Interviewer: How does a small protein grip a site that mixes a strand edge, small nonpolar side chains and charges of both signs? That is the problem posed by a DUF4242 domain-containing protein from an Actinomycetota bacterium.

The target sequence is: MGYYMLFQHSPGAASDTPLGIHVRKADVNALCVFSSGEAAATARDAAAPDYYMEAVTPDDVVSLAAIHGVDVVALDAYQAKPTTLVRTVDVVEALTS

The starting 88-residue minibinder is: SSEELEGSIYKLLEHYPDAEVEEEYENLSEEELLELFRKYGLSDKDFELFKKFNIKYVLIVRKEVNGEPKRFMYLLDEDGNQFILVIN

A model of the two together, with the target as the first chain:
């Protein structure tokens, strides 16, 4: 079981910028993580056509969340259905099957 | 309604197909939800985040993760958004 993220090329930066989403009810920003390449492609086509897809591990997600100061992950956002939210402290255990 | 909740249960469990549901709650008051958070070792600060959503449904789920039993709290809000928390 693999996870994916979408990134925008950021020339001159230490790393490329991962796709996020603003969760209005909680006024927090979340990193977007996708449970399949198909889910990532749907989100790219809907919200981020200039981003590229990369496979990530749950540990990669935690590292990126720390770099970008994000405490919440949105699993399978930008779909035609509601998203799943996971605290970054829970990512490794919640996304490990 | 029970059909809506049943559909939501299946949707919540799609991330944990081998999971065992231990507890199930519907339409808890804010005070009842806070008490449930405390029962499972979640902080009042954690509760403040989830208080902002209108949580309608809660499952307590157990499954094995890397050979160890782990417990999770699944939350479903009024808009169908899901939340997964690792609990004790």
């Amino acid at each position: 079981m693999g996870y994916y993220m979408l990134f925008q090329h950021s020339p001159g930066a230490a790393s490329d910028t991962p796709l996020g989403i603003h969760v209005r009810k909680a006024d927090v920003n979340a990193l977007c993580v996708f449970s399949s390449g198909e889910a990532a492609a749907t989100a790219r086509d809907a919200a981020a056509p200039d981003y590229y897809m990369e496979a990530v591990t749950p540990d990669d997600v935690v590292s990126l969340a720390a770099i970008h100061g994000v405490d919440v992950v949105a699993l399978d956002a930008y779909q035609a259905k509601p998203t799943t939210l996971v605290r970054t402290v829970d990512v490794v255990e919640a996304l490990t099957s | 309604s029970s059909e809506e909740l049943e559909g939501s249960i299946y949707k919540l469990l799609e991330h944990y197909p081998d999971a065992e549901v231990e507890e199930e709650y519907e339409n808890l008051s804010e005070e009842e939800l806070l008490e449930l958070f405390r029962k499972y070792g979640l902080s009042d600060k954690d509760f403040e985040l989830f208080k902002k959503f209108n949580i309608k449904y809660v499952l307590i789920v157990r499954k094995e993760v890397n050979g160890e039993p782990k417990r999770f709290m699944y939350l479903l809000d009024e808009d169908g958004n899901q939340f997964i928390l690792v609990i004790n």

Designer: Every structure and outcome here is computed, not measured in a laboratory. The binder's fourth strand pairs with target T83 and L85. Its third helix meets target V23, K25, A26 and R87, while its second and third strands reach the target's tail, from E93 to T96. Each design is compared with the template, the best design so far.

Interviewer: Binder E68, on the third strand, has no steady target contact. What does E68K do?

Designer: Predicted binding is about the same, so the change is dropped. Lysine finds no partner either, which probably explains why the charge matters little.

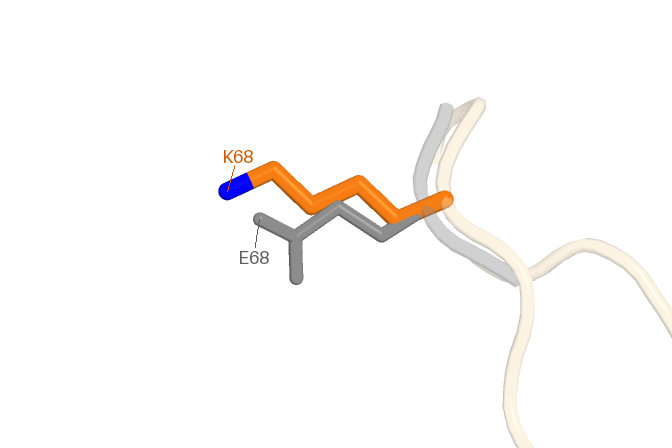
E68K is shown with no target residue close enough to draw; close-ups show old side chains in gray, new ones in orange and target residues in blue. Throughout, dashed lines are the polar contacts of just the one model drawn; the text counts only contacts that most of the models share.

Interviewer: And E14R, at a first-helix position that also lacks a steady contact?

Designer: It ranks level with the template and is not kept. Even the long arginine forms no lasting contact.

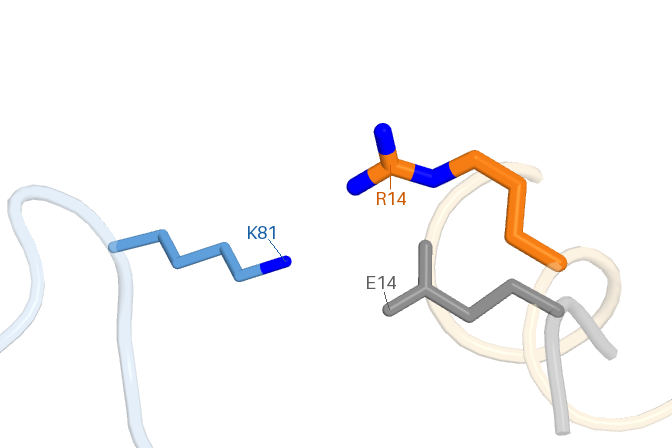
E14R is shown with target K81.

Interviewer: Binder V65, on the second strand, rests against target T96. What about V65E?

Designer: It comes out behind in the prediction. Glutamate only grazes T96 and S97, and binder K70 and F72 stop packing against target E93. An acid seems a poor substitute for a nonpolar contact so near an acidic target residue.

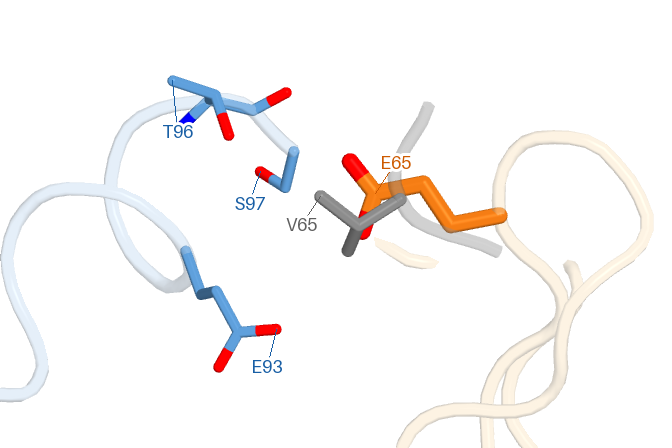
V65E is shown with target E93, T96 and S97.

Interviewer: D46Y/V65L/L85E alters the binder's D46 salt bridge to target R87, its V65 contact with T96 and its L85 packing against R87. How does it fare?

Designer: It ranks far lower, and the binder cannot be placed reliably. Disturbing both charge pairing and packing at R87 may contribute, but no single change can be blamed.

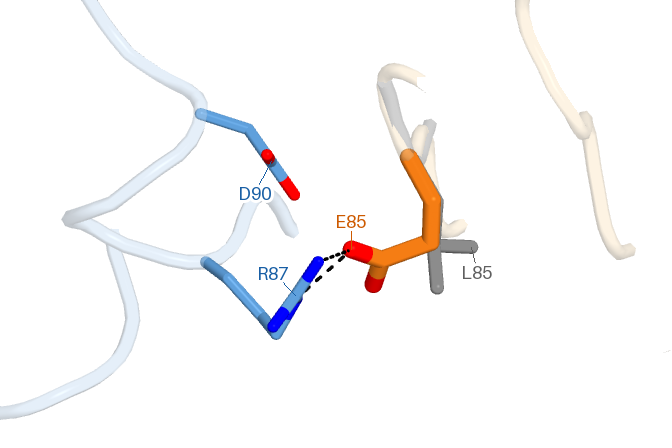
L85E is shown with target R87 and D90.

Interviewer: What if V65D puts a short acid where the valine meets target T96?

Designer: That is predicted to weaken binding. Aspartate holds no steady contact. With both acids ranking lower, the position likely prefers an uncharged side chain that can pack.

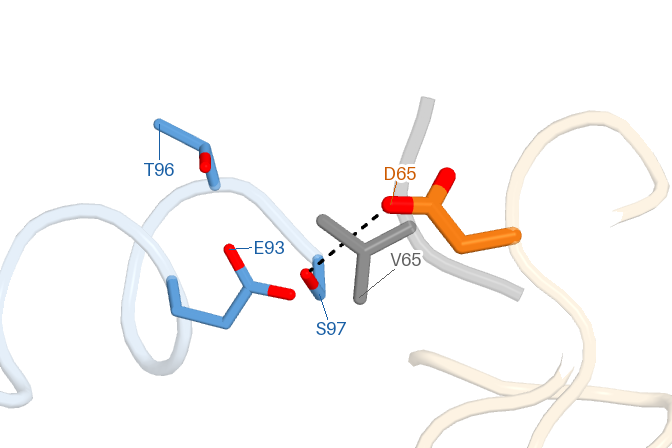
V65D is shown with target E93, T96 and S97.

Interviewer: Consider E14L/D79Y/I84R. Binder E14 is free, loop residue D79 forms a salt bridge with target K25, and fourth-strand I84 lies against T84 while pairing with L85.

Designer: It is a far poorer predicted binder, with no dependable bound arrangement. A charge crowded into the strand junction could be responsible, as could the lost salt bridge, but the effects cannot be separated.

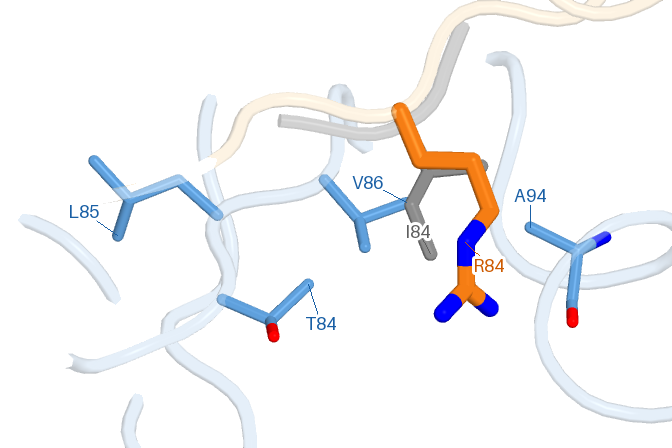
I84R is shown with target T84, L85, V86 and A94.

Interviewer: Binder L49, in the third helix, only brushes target A26, V28 and V72. What happens with L49N?

Designer: The design ranks lower. Asparagine makes no steady contact, binder K52 leaves A26, and binder V86 loses its backbone hydrogen bond to D90. A nonpolar residue here may help seat the helix despite touching little.

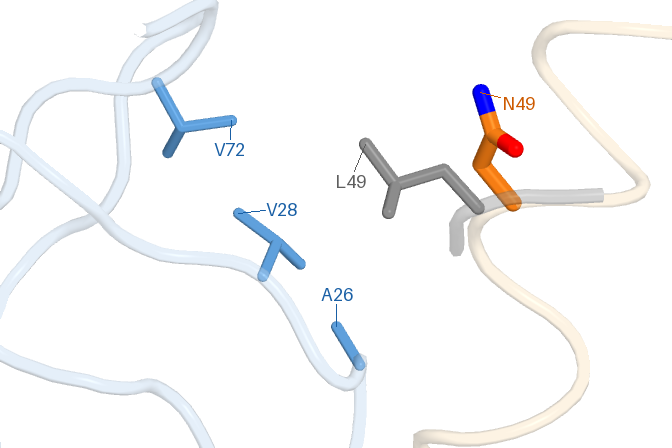
L49N is shown with target A26, V28 and V72.

Interviewer: The binder's loop residue Y16 hydrogen-bonds to the backbone of target A94. What does Y16H do?

Designer: The prediction hardly moves, and tyrosine stays. Histidine merely skims S97, so that hydrogen bond appears dispensable.

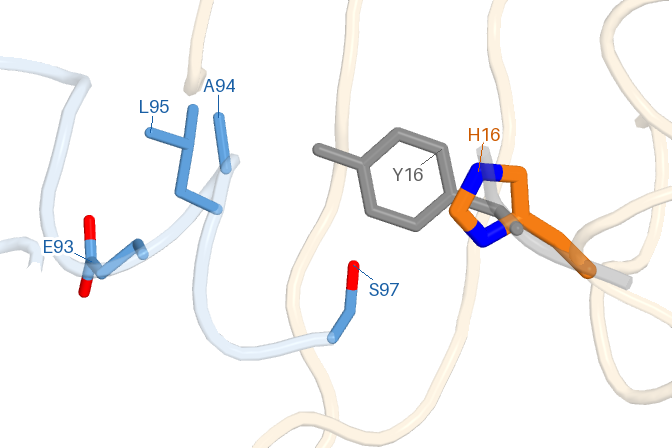
Y16H is shown with target E93, A94, L95 and S97.

Interviewer: Fourth-strand V86 sits against target D90 and E93, with a backbone hydrogen bond to D90. How about V86L?

Designer: It ranks about the same and is set aside. Leucine keeps the packing, but the hydrogen bond goes, as do binder K70's contacts with E93. The contacts don't explain why those losses cost so little.

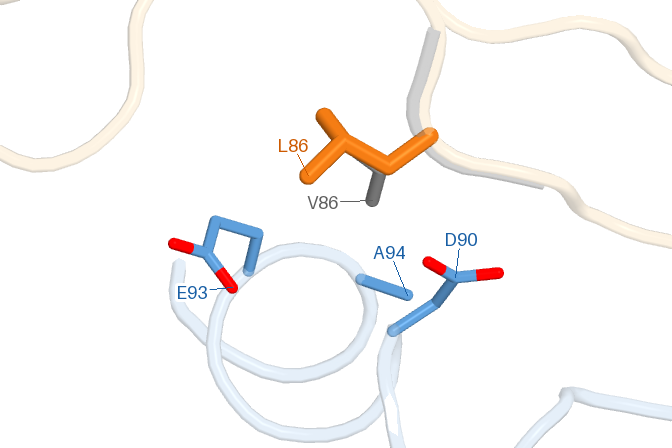
V86L is shown with target D90, E93 and A94.

Interviewer: In K52G/D79S/V86A, the old binder residues touch target A26, K25 and the D90 and E93 pair, respectively. What is the result?

Designer: Predicted binding is essentially unchanged, so the template stands. Glycine and serine only graze K25, and binder E78 also loses its salt bridge there. Alanine retains valine's contacts, and binder L49 now packs against V72. Binder D77 may be enough to pair with K25, or gains may offset losses.

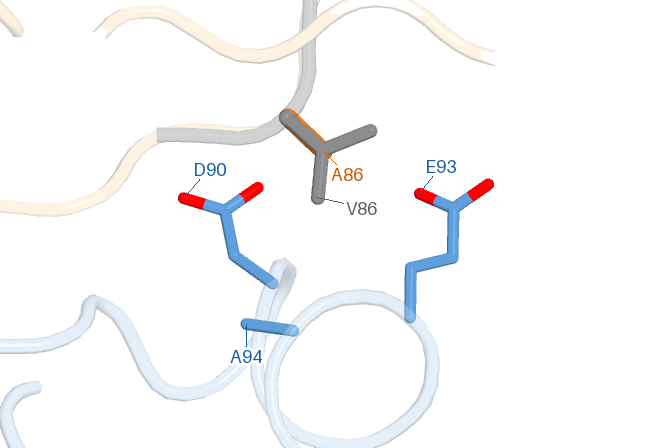
V86A is shown with target D90, E93 and A94.

Interviewer: Take E14L/K70L/F72L. Binder E14 is free, while on the third strand K70 forms a salt bridge with target E93 and F72 covers E93 and A94.

Designer: The combination is predicted to diminish binding. Leucine 70 scarcely reaches E93, the other new leucines have no steady contact, and binder V65 leaves T96. Losing the charge and the aromatic ring together plausibly loosens the tail, though neither is tested alone.

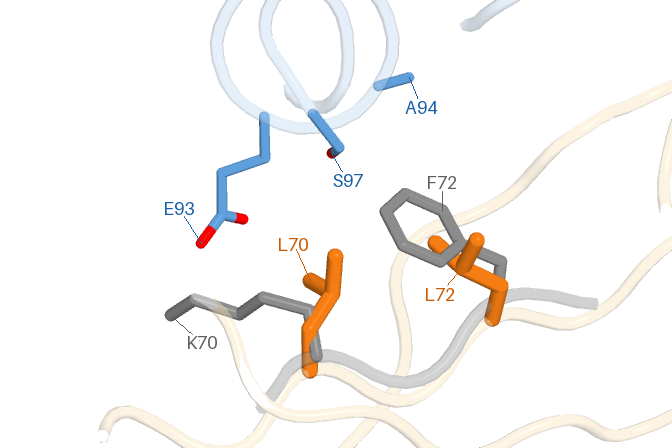
K70L and F72L are shown with target E93, A94 and S97.

Interviewer: Fourth-strand Q82 pairs through its backbone with target T83 and L85 and leans on T84. What does Q82R bring?

Designer: It comes out ahead in the prediction and becomes the template. Arginine keeps those contacts and adds hydrogen bonds to T84 and the backbone of P82. Its long, donor-rich side chain probably secures this end of the strand pairing.

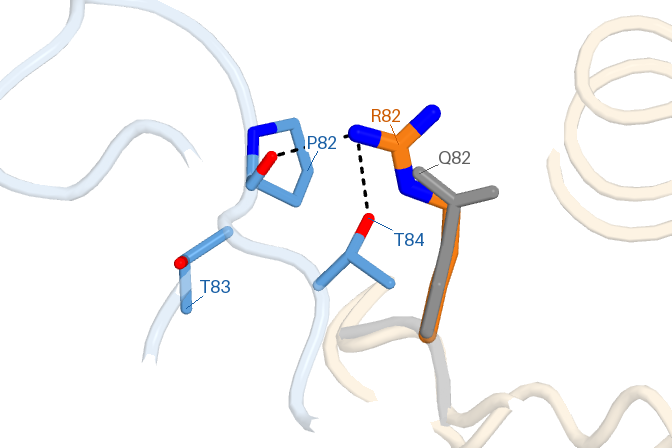
Q82R is shown with target P82, T83 and T84.

Interviewer: Nearby, binder I84 lies against target T84 and pairs with L85. What about its isomer, in I84L?

Designer: That is a poorer predicted binder. Leucine keeps the pairing but trades T84 for A94. Binder F72 loses A94, V65 loses T96, and R82 loses its backbone bond with T83. Isoleucine branches next to the backbone, which suits strands and likely fits this junction better.

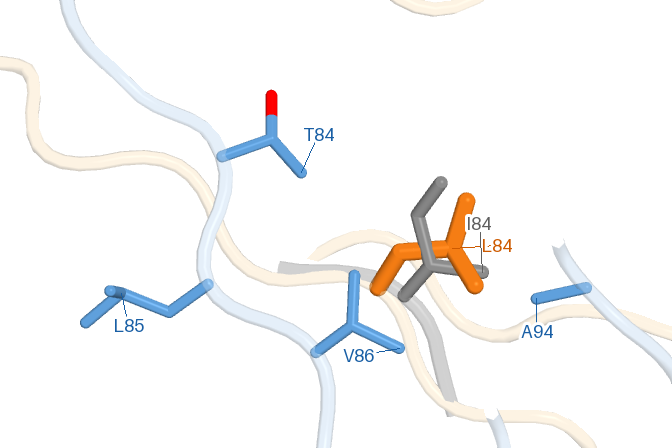
I84L is shown with target T84, L85, V86 and A94.

Interviewer: Second-strand K63 has no steady target contact. What does K63R do?

Designer: It ranks far higher and is carried forward with Q82R. Arginine hydrogen-bonds to the backbone of target E93, A94 and T96, and binder N66 gains backbone pairing with S97. Carbonyls are exposed where a helix ends, and arginine's broad guanidinium group can probably span them as lysine's amine cannot.

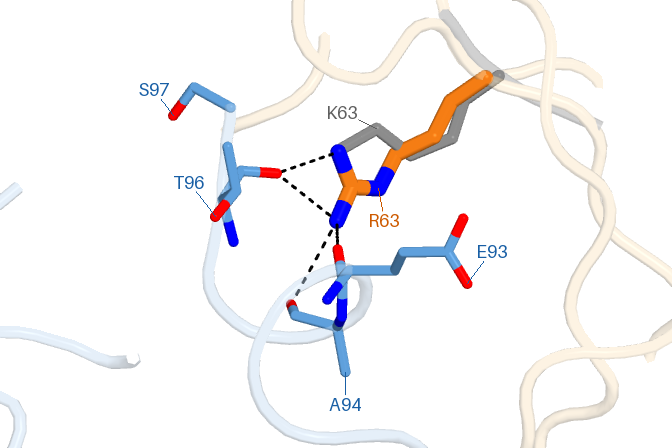
K63R is shown with target E93, A94, T96 and S97.

Interviewer: Binder L49 still lightly touches target A26 and V72. How does L49I compare?

Designer: It ranks about level, and leucine stays. Isoleucine has no steady contact, and binder K52 loses A26. Asparagine shed that contact too yet ranked lower, suggesting that nonpolar character is what counts here.

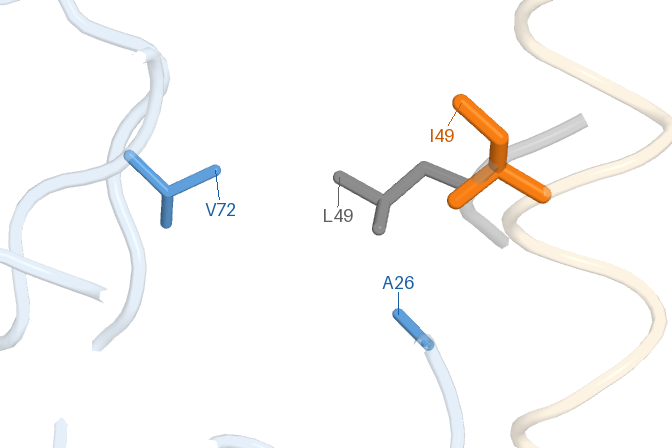
L49I is shown with target A26 and V72.

Interviewer: Then K56T/K70R/V86A. Binder K56, on the second strand, is free, K70 pairs with target E93, and V86 meets D90 and E93.

Designer: Together they are predicted to boost binding, and all enter the template. Threonine makes no steady contact, while arginine and alanine preserve their predecessors' contacts. Binder F50 gains packing against R87, and F53 against L85. The interface may settle more snugly, but no single change can take the credit.

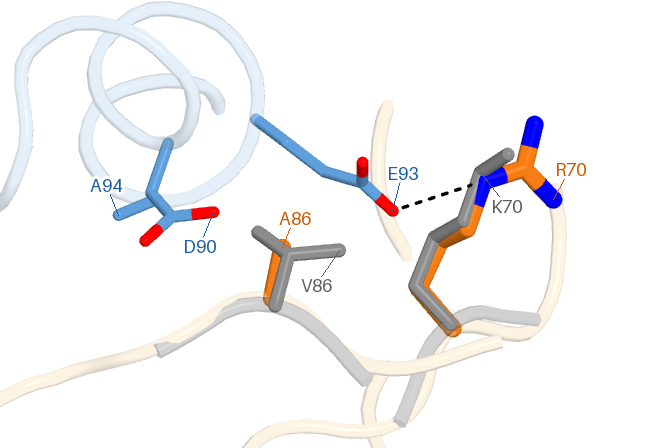
V86A and K70R are shown with target D90, E93 and A94.

Interviewer: Third-helix K52 rests on target A26. What happens with K52N?

Designer: Predicted binding holds steady, so lysine remains. Asparagine packs against target K25 and hydrogen-bonds to its backbone. Binder L49 gains V72 and R87 while F50 loses R87, apparently an even exchange.

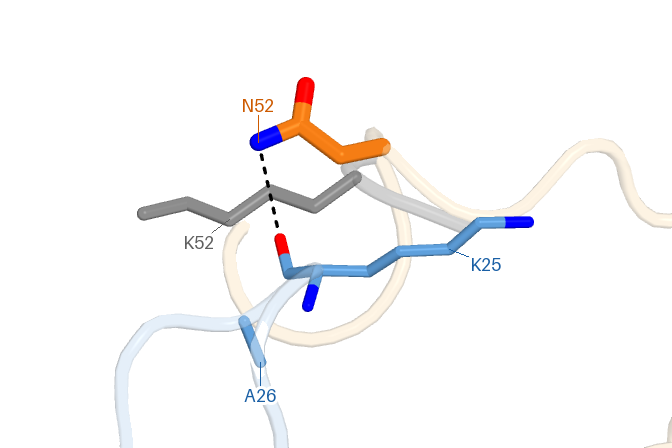
K52N is shown with target K25 and A26.

Interviewer: Which design is best overall?

Designer: The one carrying K56T/K63R/K70R/Q82R/V86A. It ranks far higher than the start, and its interface is predicted with confidence.

Its sequence is: SSEELEGSIYKLLEHYPDAEVEEEYENLSEEELLELFRKYGLSDKDFELFKKFNITYVLIVRREVNGEPRRFMYLLDEDGNRFILAIN

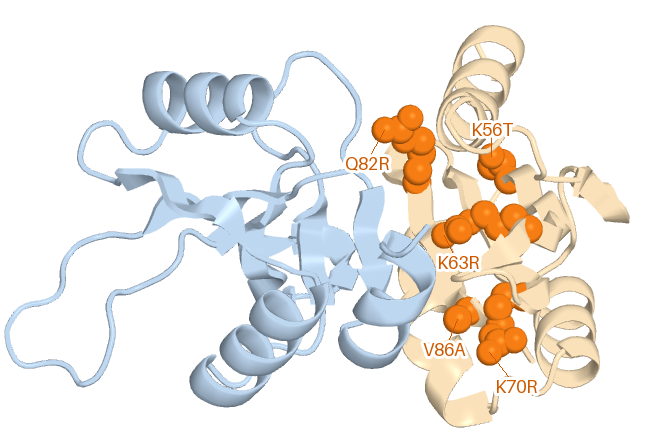
The final complex shows the target in pale blue and the binder in pale orange, with side chains that differ from the start as orange spheres.

Interviewer: What does this target want from a binder?

Designer: The predictions favor a strand paired with target T83 and L85, with isoleucine at binder position 84 and arginine at 82. They strongly favor arginine at 63, reaching the backbone of the target's tail, supported by valine at 65 and probably a positive charge at 70 and an aromatic ring at 72. The best design also keeps binder F50 and D46 against target R87, F53 over V23, K25 and A26, and acids beside K25, though these are not tested singly.

Binder positions 16, 52, 68 and 86 appear tolerant. The predictions argue against acids at 65, a polar residue such as asparagine at 49 and leucine at 84, and suggest caution in changing the partners of target R87 or E93 together.